# A helical minibinder on the copper chaperone PCu(A)C

The surface that the binder covered on PCu(A)C, a copper chaperone from Pseudomonadota, was a patch of beta strands and adjoining loops, rich in methionine and dotted with polar and charged side chains. All structures and binding outcomes here were computed, and none was measured experimentally.

Target sequence: MKALVATAFLASAASLPAWAANVSVTDAWARATMPGQKVSAAYMQIRTDAPARLLSATSPVVPRVEVHEMKMDAGVMRMRQLQAVDLPAGKTVSLEPGGLHIMLMNLPKPIAAGDVIPLTLVIESGGVQQTVEVKAEARAPGKGTMHGH

Starting binder sequence: SEERRHKLRMIKKQLKEARQLQEEAKDDPGTMRFLRRAIKVLRQLRREVDKGEDDKKETFMELFLIKQDLQVVRKKLAKKKAAQQQ

This is the structural model for those sequences.
């Protein structure tokens, strides 16, 4: 008497791809540091084709990365960490000196001009998170910028 | 201008802070070297602001970065003091 073994195949539902916002990052750069500095900043232009939020940034070469805003408030220039940055659809949101920026903290070594600081942005749109890889080239701050060369 | 005065007040405050931290960091050569460098940069920024030759947005950003570095030094020195007092 032969035993029949029935093999049941469970069909796995394939996950449909989530429609992530198209995210464009341009003009990404970081401040080169003075000797002995343990903090710096990175800047960029971010544009999305759908309403989104920048939730965080990380880097494999920077231990602590935070999103900050610098703003004149009641006659005092203040800097504060933000938990998120709104990215309205179709608008370029600028991270720039004197405004929104990415703080690079606890630097293990100086950032030299020409260094590339890899950043990973976490962006949420429609309840879906995605990561965006950015390469921020270091530039000398201050007077070098005035010479524009 | 009001913005120029604000920058000069920030520089004055940070120079005072850096000099105060030097008194606390006499036995830490690396920290002393950083503080001397920070004072040198703050004096240069003061000269540029006085002449109206500074890049306004970059000056504020640089001053806030130096402020953060001075806070790092302050926390480091406080941690050293706490460890010595066990």

The 86-residue binder laid its third helix across the strands. Its first helix reached the target's Val76 and Met77, and its second met the target loop from Met34 to Gln37. Each mutant carried two binder replacements and was compared with the running best, initially the starting design.

## Isoleucine 66 to glutamine and aspartate 69 to glycine

On helix 3, Ile66 had no stable partner, whereas Asp69 hydrogen-bonded to the target's Gln37 and the backbone of its Lys38 and Val39. The pair was predicted to be damaging and was dropped. The mutant could not be placed reliably on the target. Glycine may have both removed a polar anchor and loosened the helix.

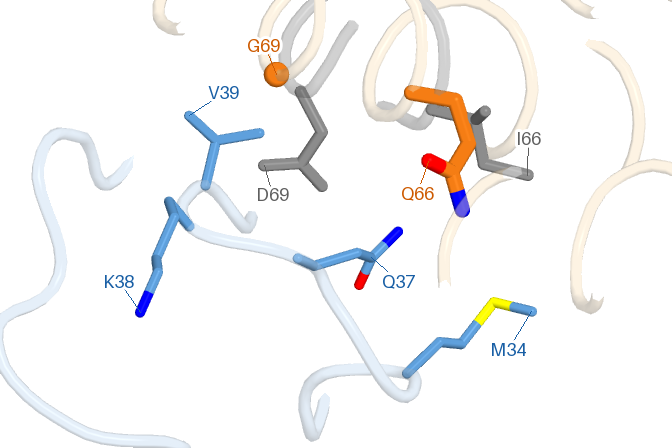
Aspartate 69 to glycine and isoleucine 66 to glutamine near target Met34, Gln37, Lys38 and Val39, with old side chains gray, new ones orange and target residues blue. In every panel, a dashed line is a polar contact in that particular model; only those that persist from model to model count as bonds in the text.

## Phenylalanine 34 to histidine and lysine 57 to tyrosine

The binder's Phe34, on helix 2, rested against target Gly36 and Gln37, while Lys57, on helix 3, formed a salt bridge with target Glu96. Predicted binding was reduced, so the starting design stayed. His34 kept only the Gly36 contact, and Tyr57 lay against target Pro97 and Gly98, probably a poor exchange for a charge pair.

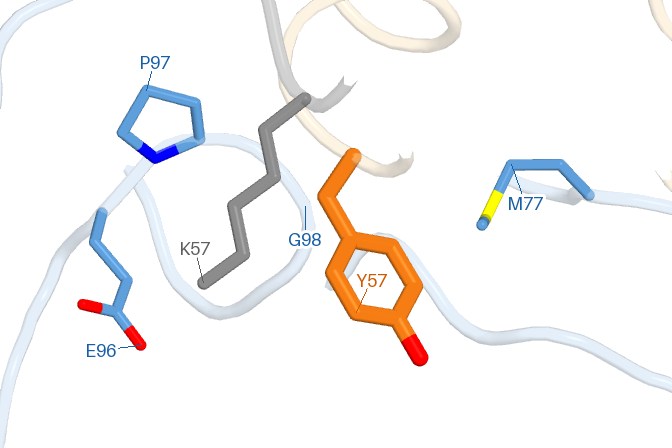
Lysine 57 to tyrosine, beside target Glu96, Pro97 and Gly98.

## Methionine 61 to glutamine and glutamine 68 to isoleucine

In helix 3, Met61 sat among the target's Met70, Met79 and His101, and Gln68 touched its Val39. Predicted binding was greatly improved, and this mutant became the running best. Gln61 touched target Met70, Pro97 and His101 and hydrogen-bonded to the Gly98 backbone, while Ile68 stayed on Val39. An amide offers a hydrogen bond donor that methionine's side chain lacks, and isoleucine suits a hydrophobic neighbour, so either replacement could have contributed.

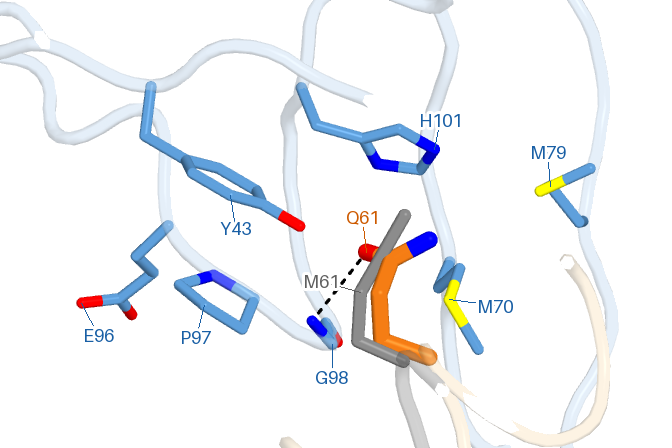
Methionine 61 to glutamine, among target Met70, Met79, Pro97, Gly98 and His101.

## Glutamate 2 to tyrosine and leucine 65 to glutamine

Glu2, at the start of helix 1, touched target Gly75, and Leu65, on helix 3, nestled among target Arg31, Val39, Ser40 and Met103. The combination was predicted to be strongly deleterious and was discarded. Tyr2 still met Gly75, but Gln65 retained only Ser40, suggesting that a polar amide could not reproduce leucine's packing.

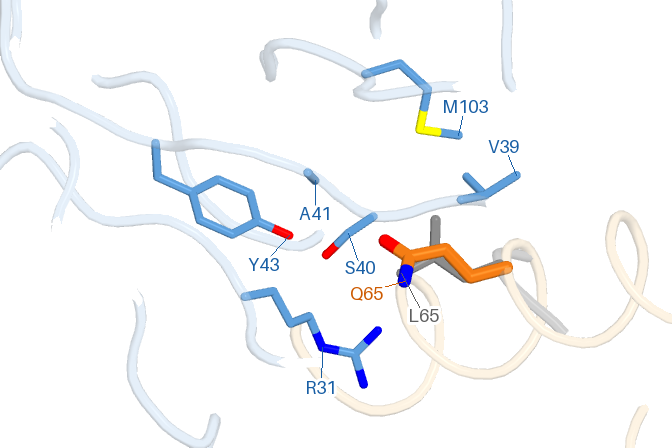
Leucine 65 to glutamine, with target Arg31, Val39, Ser40 and Met103.

## Glutamate 48 to lysine and phenylalanine 60 to glutamate

Glu48, on helix 2, only grazed target Thr145, whereas Phe60, on helix 3, lay against target Met72 and Met77. Predicted binding was sharply reduced, and neither replacement was kept. No dependable binding arrangement emerged. A carboxylate facing two methionines seemed the likelier problem, although the charge reversal was not tested separately.

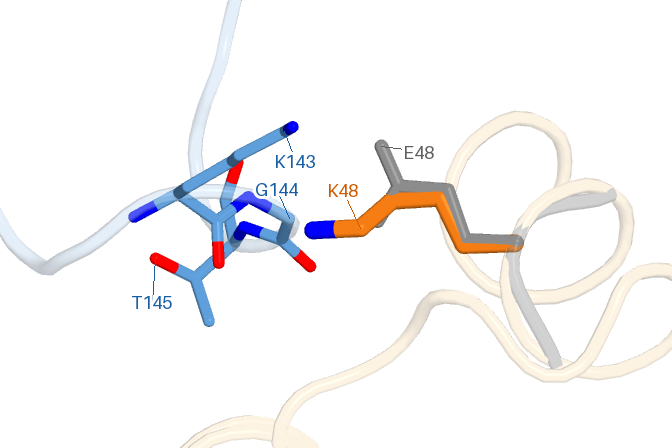
Glutamate 48 to lysine, overlaid on the earlier design's pose near target Lys143, Gly144 and Thr145.

## Glutamate 2 to aspartate and leucine 65 to phenylalanine

Glu2 lay on target Gly75, and Leu65 occupied the patch around target Val39 and Met103. These replacements were predicted to be damaging, and the running best stood. The shorter Asp2 lost its contact. Phe65 kept all of leucine's partners and added target Ala41, but binder Arg37 left target Pro35. The larger ring may have nudged the binder out of position.

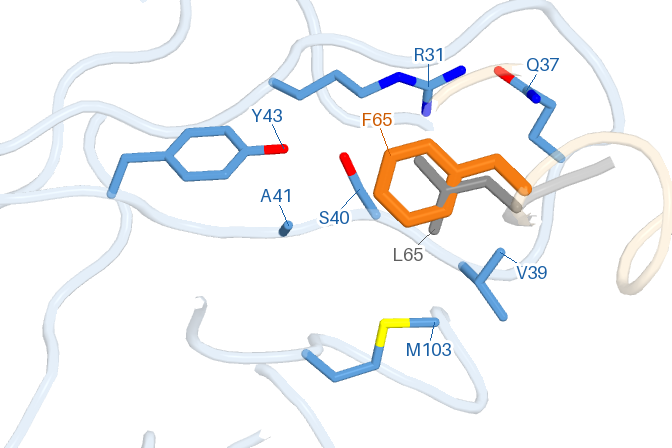
Leucine 65 to phenylalanine, against target Arg31, Val39, Ser40, Ala41 and Met103.

## Lysine 57 to tyrosine and leucine 65 to methionine

Lys57 paired with target Glu96, and Leu65, two turns along, met the patch around target Met103. This mutant was predicted to be highly deleterious and was set aside. Tyr57 touched only target Gly98, while Met65 kept leucine's neighbours and gained target Ala41. The lost salt bridge was a plausible cost, as in the earlier Tyr57 mutant, and methionine's flexibility may have added another.

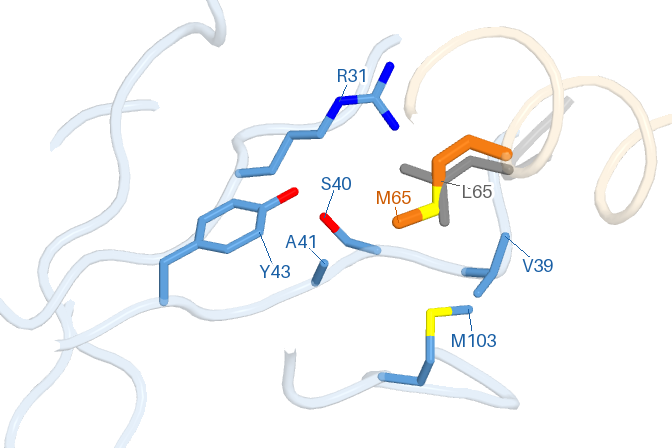
Leucine 65 to methionine, near target Arg31, Val39, Ser40, Ala41 and Met103.

## Histidine 6 to glutamate and phenylalanine 64 to methionine

His6, on helix 1, touched target Val76 and Met77 and hydrogen-bonded to the latter's backbone. Phe64, on helix 3, covered target Met70, Met77, Arg78 and Met79. The pair was predicted to be advantageous and was carried forward. Glu6 preserved histidine's interactions and added target Met72, while Met64 settled on Met70 and Met79. Binder Glu2 and Gln61 gained hydrogen bonds to the target's Gly75 backbone and His101, respectively. Both helices may have seated better, though neither replacement could be credited alone.

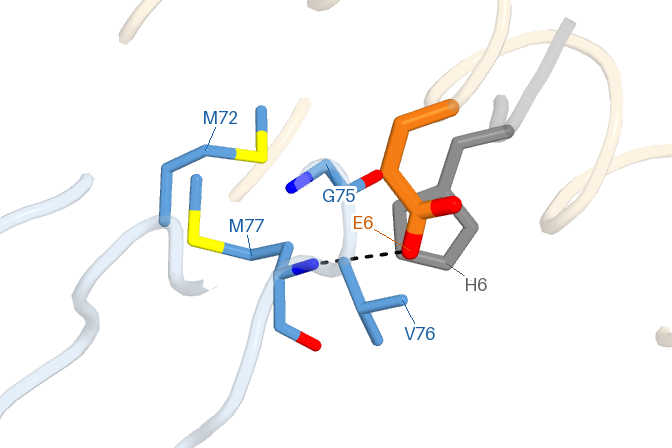
Histidine 6 to glutamate, alongside target Met72, Gly75, Val76 and Met77.

## Phenylalanine 60 to isoleucine and glutamate 62 to histidine

Phe60 leaned on target Met72 and Met77, and Glu62, also on helix 3, made a salt bridge with target Arg31. Predicted binding was reduced, and both replacements were dropped. Ile60 exchanged Met72 for target Met70. His62 touched Arg31 without a salt bridge, although binder Glu58 formed one instead. Losing either the aromatic face or the original charge pair could have explained the result.

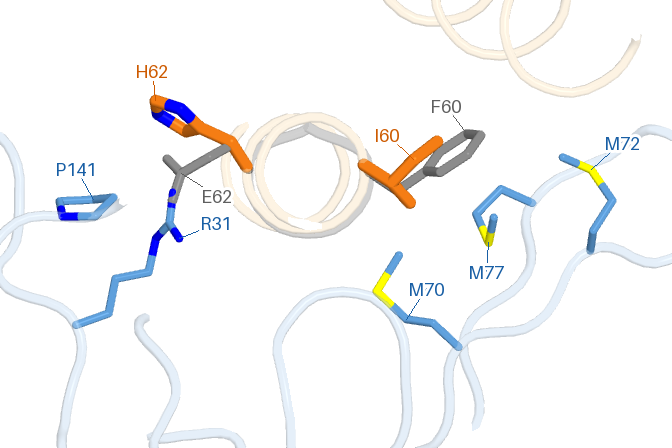
Phenylalanine 60 to isoleucine and glutamate 62 to histidine, with target Arg31, Met70, Met72 and Met77.

## Phenylalanine 34 to lysine and valine 41 to methionine

On helix 2, Phe34 covered the target's Met34, Gly36 and Gln37, and Val41 just brushed that same methionine. The mutant was predicted to be deleterious and went no further. Lys34 hydrogen-bonded to the target's Gly36 backbone, and Met41 made fuller contact with its Met34. Apparently these gains did not make up for a ring spread across the loop.

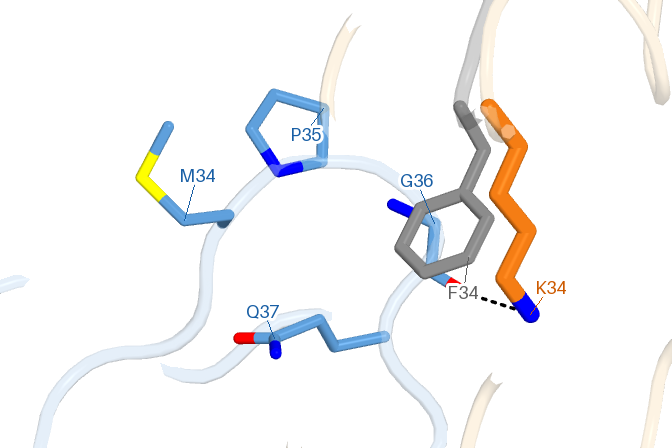
Phenylalanine 34 to lysine, at target Met34, Pro35, Gly36 and Gln37.

## Glutamate 6 to glutamine and glutamine 61 to arginine

Glu6 engaged target Met72, Val76 and Met77, while Gln61 hydrogen-bonded to target Gly98 and His101. The replacements were predicted to be severely damaging and were not retained. The binder's position became too uncertain for contacts to be read. Arginine may have been too bulky for the space at 61, but the lost charge at 6 could also have mattered.

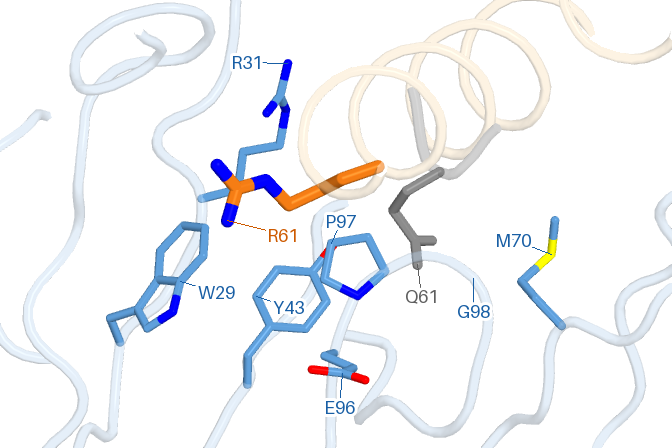
Glutamine 61 to arginine, near target Tyr43, Met70, Pro97 and Gly98.

## Glutamate 3 to isoleucine and leucine 65 to glutamate

Glu3, on helix 1, touched target Met72, and Leu65 contacted target Arg31, Val39, Ser40 and Met103. Predicted binding was greatly reduced, leaving the running best in place. Ile3 scarcely reached Met72. Glu65 formed a salt bridge with Arg31 but lost the other partners, and binder Glu62 lost its own bridge. The new charge pair thus seemed to displace an existing one while sacrificing hydrophobic packing.

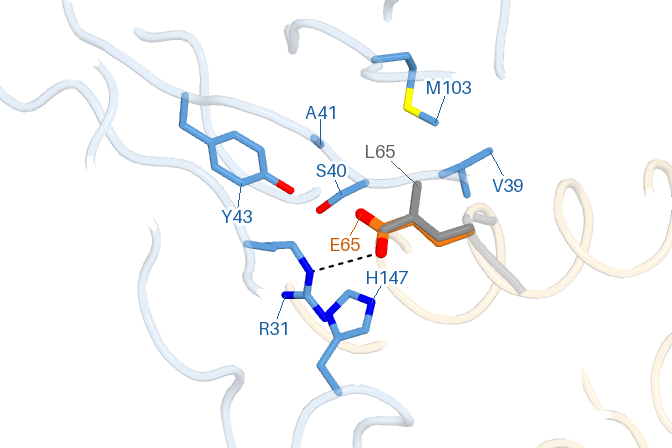
Leucine 65 to glutamate, beside target Arg31, Val39, Ser40 and Met103.

## Glutamine 14 to asparagine and aspartate 69 to serine

Gln14, on helix 1, made no lasting contact, and Asp69 hydrogen-bonded to the target's Gln37 and Lys38 backbone. Predicted to be beneficial, this pair entered the running best. Asn14 also stayed clear of the target, and Ser69 kept just the Gln37 bond. Binder Gln61 switched a hydrogen bond from target His101 to Tyr43, Glu58 paired with target Arg31, and Met64 reached target Met77, though Leu65 left target Val39. The smaller serine perhaps let helix 3 resettle while staying tethered to the loop.

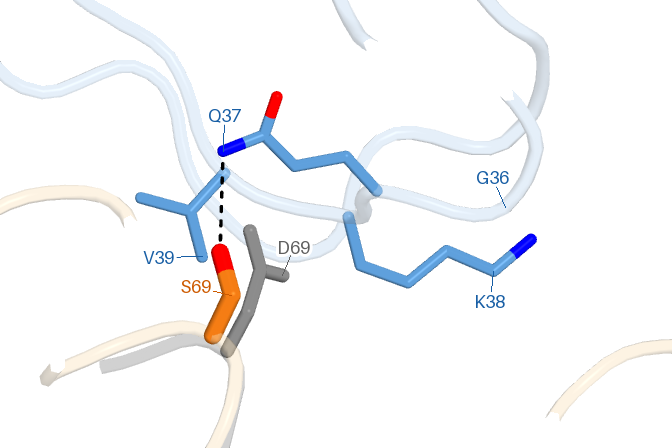
Aspartate 69 to serine, with target Gly36, Gln37, Lys38 and Val39.

## Glutamine 61 to serine and serine 69 to threonine

Gln61 linked the target's Tyr43 and Gly98 through hydrogen bonds, and Ser69 bonded to its Gln37. The pair was predicted to be damaging and was discarded. Ser61 kept the Gly98 bond but lost Tyr43, probably being too short to span both. Thr69 touched Gln37 without a hydrogen bond, so each position had given up a polar interaction.

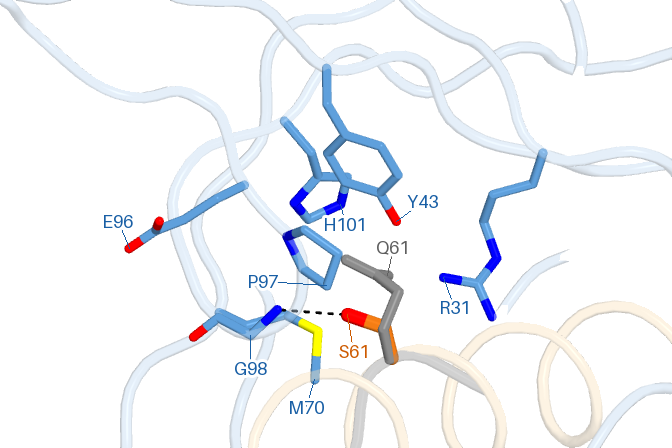
Glutamine 61 to serine, among target Tyr43, Pro97, Gly98 and His101.

## Glutamate 6 to aspartate and arginine 9 to leucine

On helix 1, Glu6 lay along target Met72 and Val76 and bonded to the Met77 backbone, while Arg9 only skimmed Val76. Predicted binding was reduced, and the running best stayed. Asp6 made only glancing contacts, Leu9 made no stable ones, and binder Glu2 and Glu3 lost theirs. Since aspartate preserved the charge, reach appeared to matter at position 6.

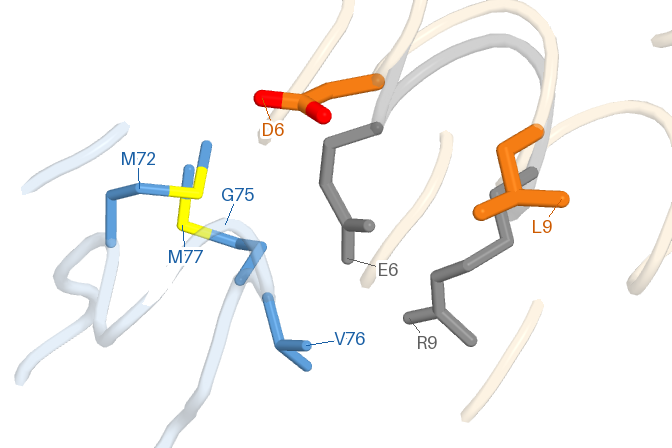
Glutamate 6 to aspartate and arginine 9 to leucine, near target Met72, Gly75, Val76 and Met77.

## Glutamate 6 to lysine and alanine 38 to serine

Glu6 tied helix 1 to the target's Met77 backbone, and Ala38, on helix 2, lightly touched target Met34. This combination was predicted to be deleterious and was not adopted. Lys6 met only target Gly75, binder Glu2 and Glu3 again came away, and Ser38 remained marginal. Lysine's failure to keep the backbone bond probably loosened the end of helix 1.

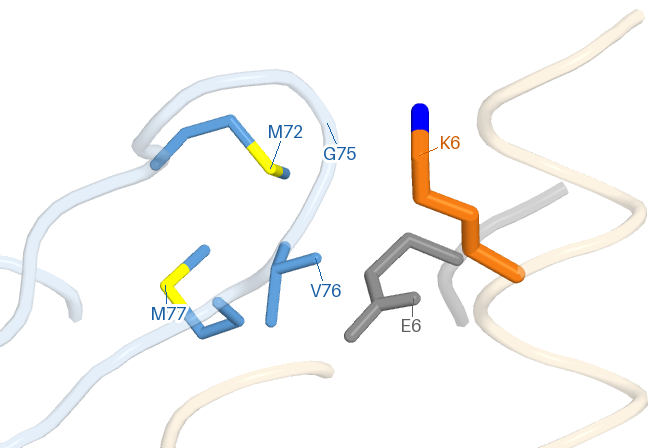
Glutamate 6 to lysine, beside target Met72, Gly75, Val76 and Met77.

## The final design and what the target wants

The overall best combined histidine 6 to glutamate, glutamine 14 to asparagine, methionine 61 to glutamine, phenylalanine 64 to methionine, glutamine 68 to isoleucine and aspartate 69 to serine. Its predicted binding was greatly improved over the start, and its interface was modelled with confidence.

Final binder sequence: SEERREKLRMIKKNLKEARQLQEEAKDDPGTMRFLRRAIKVLRQLRREVDKGEDDKKETFQELMLIKISLQVVRKKLAKKKAAQQQ

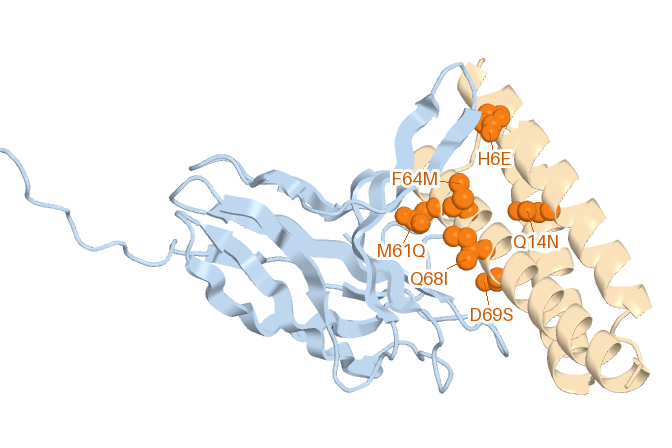
The whole final complex, with the target pale blue, the binder pale orange and side chains that differ from the start as orange spheres.

Because replacements came in pairs, preferences at single positions remained inferences. Helix 3 carried most of the interface, and the predictions favored hydrophobic side chains along it: Phe60 and Met64 against the target's methionines, Leu65 against its Met103, and Ile68 against its Val39 and Met79. Among these they favored a glutamine at 61, spanning target Tyr43 and Gly98, and a small serine at 69, bonded to target Gln37. Complementary charges lay alongside, with Lys57 facing target Glu96, and Glu58 and Glu62 facing target Arg31. On the flanks, the favored residues were an aromatic Phe34 over the target loop and a Glu6 long enough to reach the target's Met77 backbone.

The predictions disfavored mutants with glutamate or isoleucine at 60, arginine or serine at 61, glycine or threonine at 69, tyrosine at 57, or aspartate or lysine at 6. They also disfavored every mutant that replaced Leu65, whether with a polar side chain or with a hydrophobic one that touched more of the target.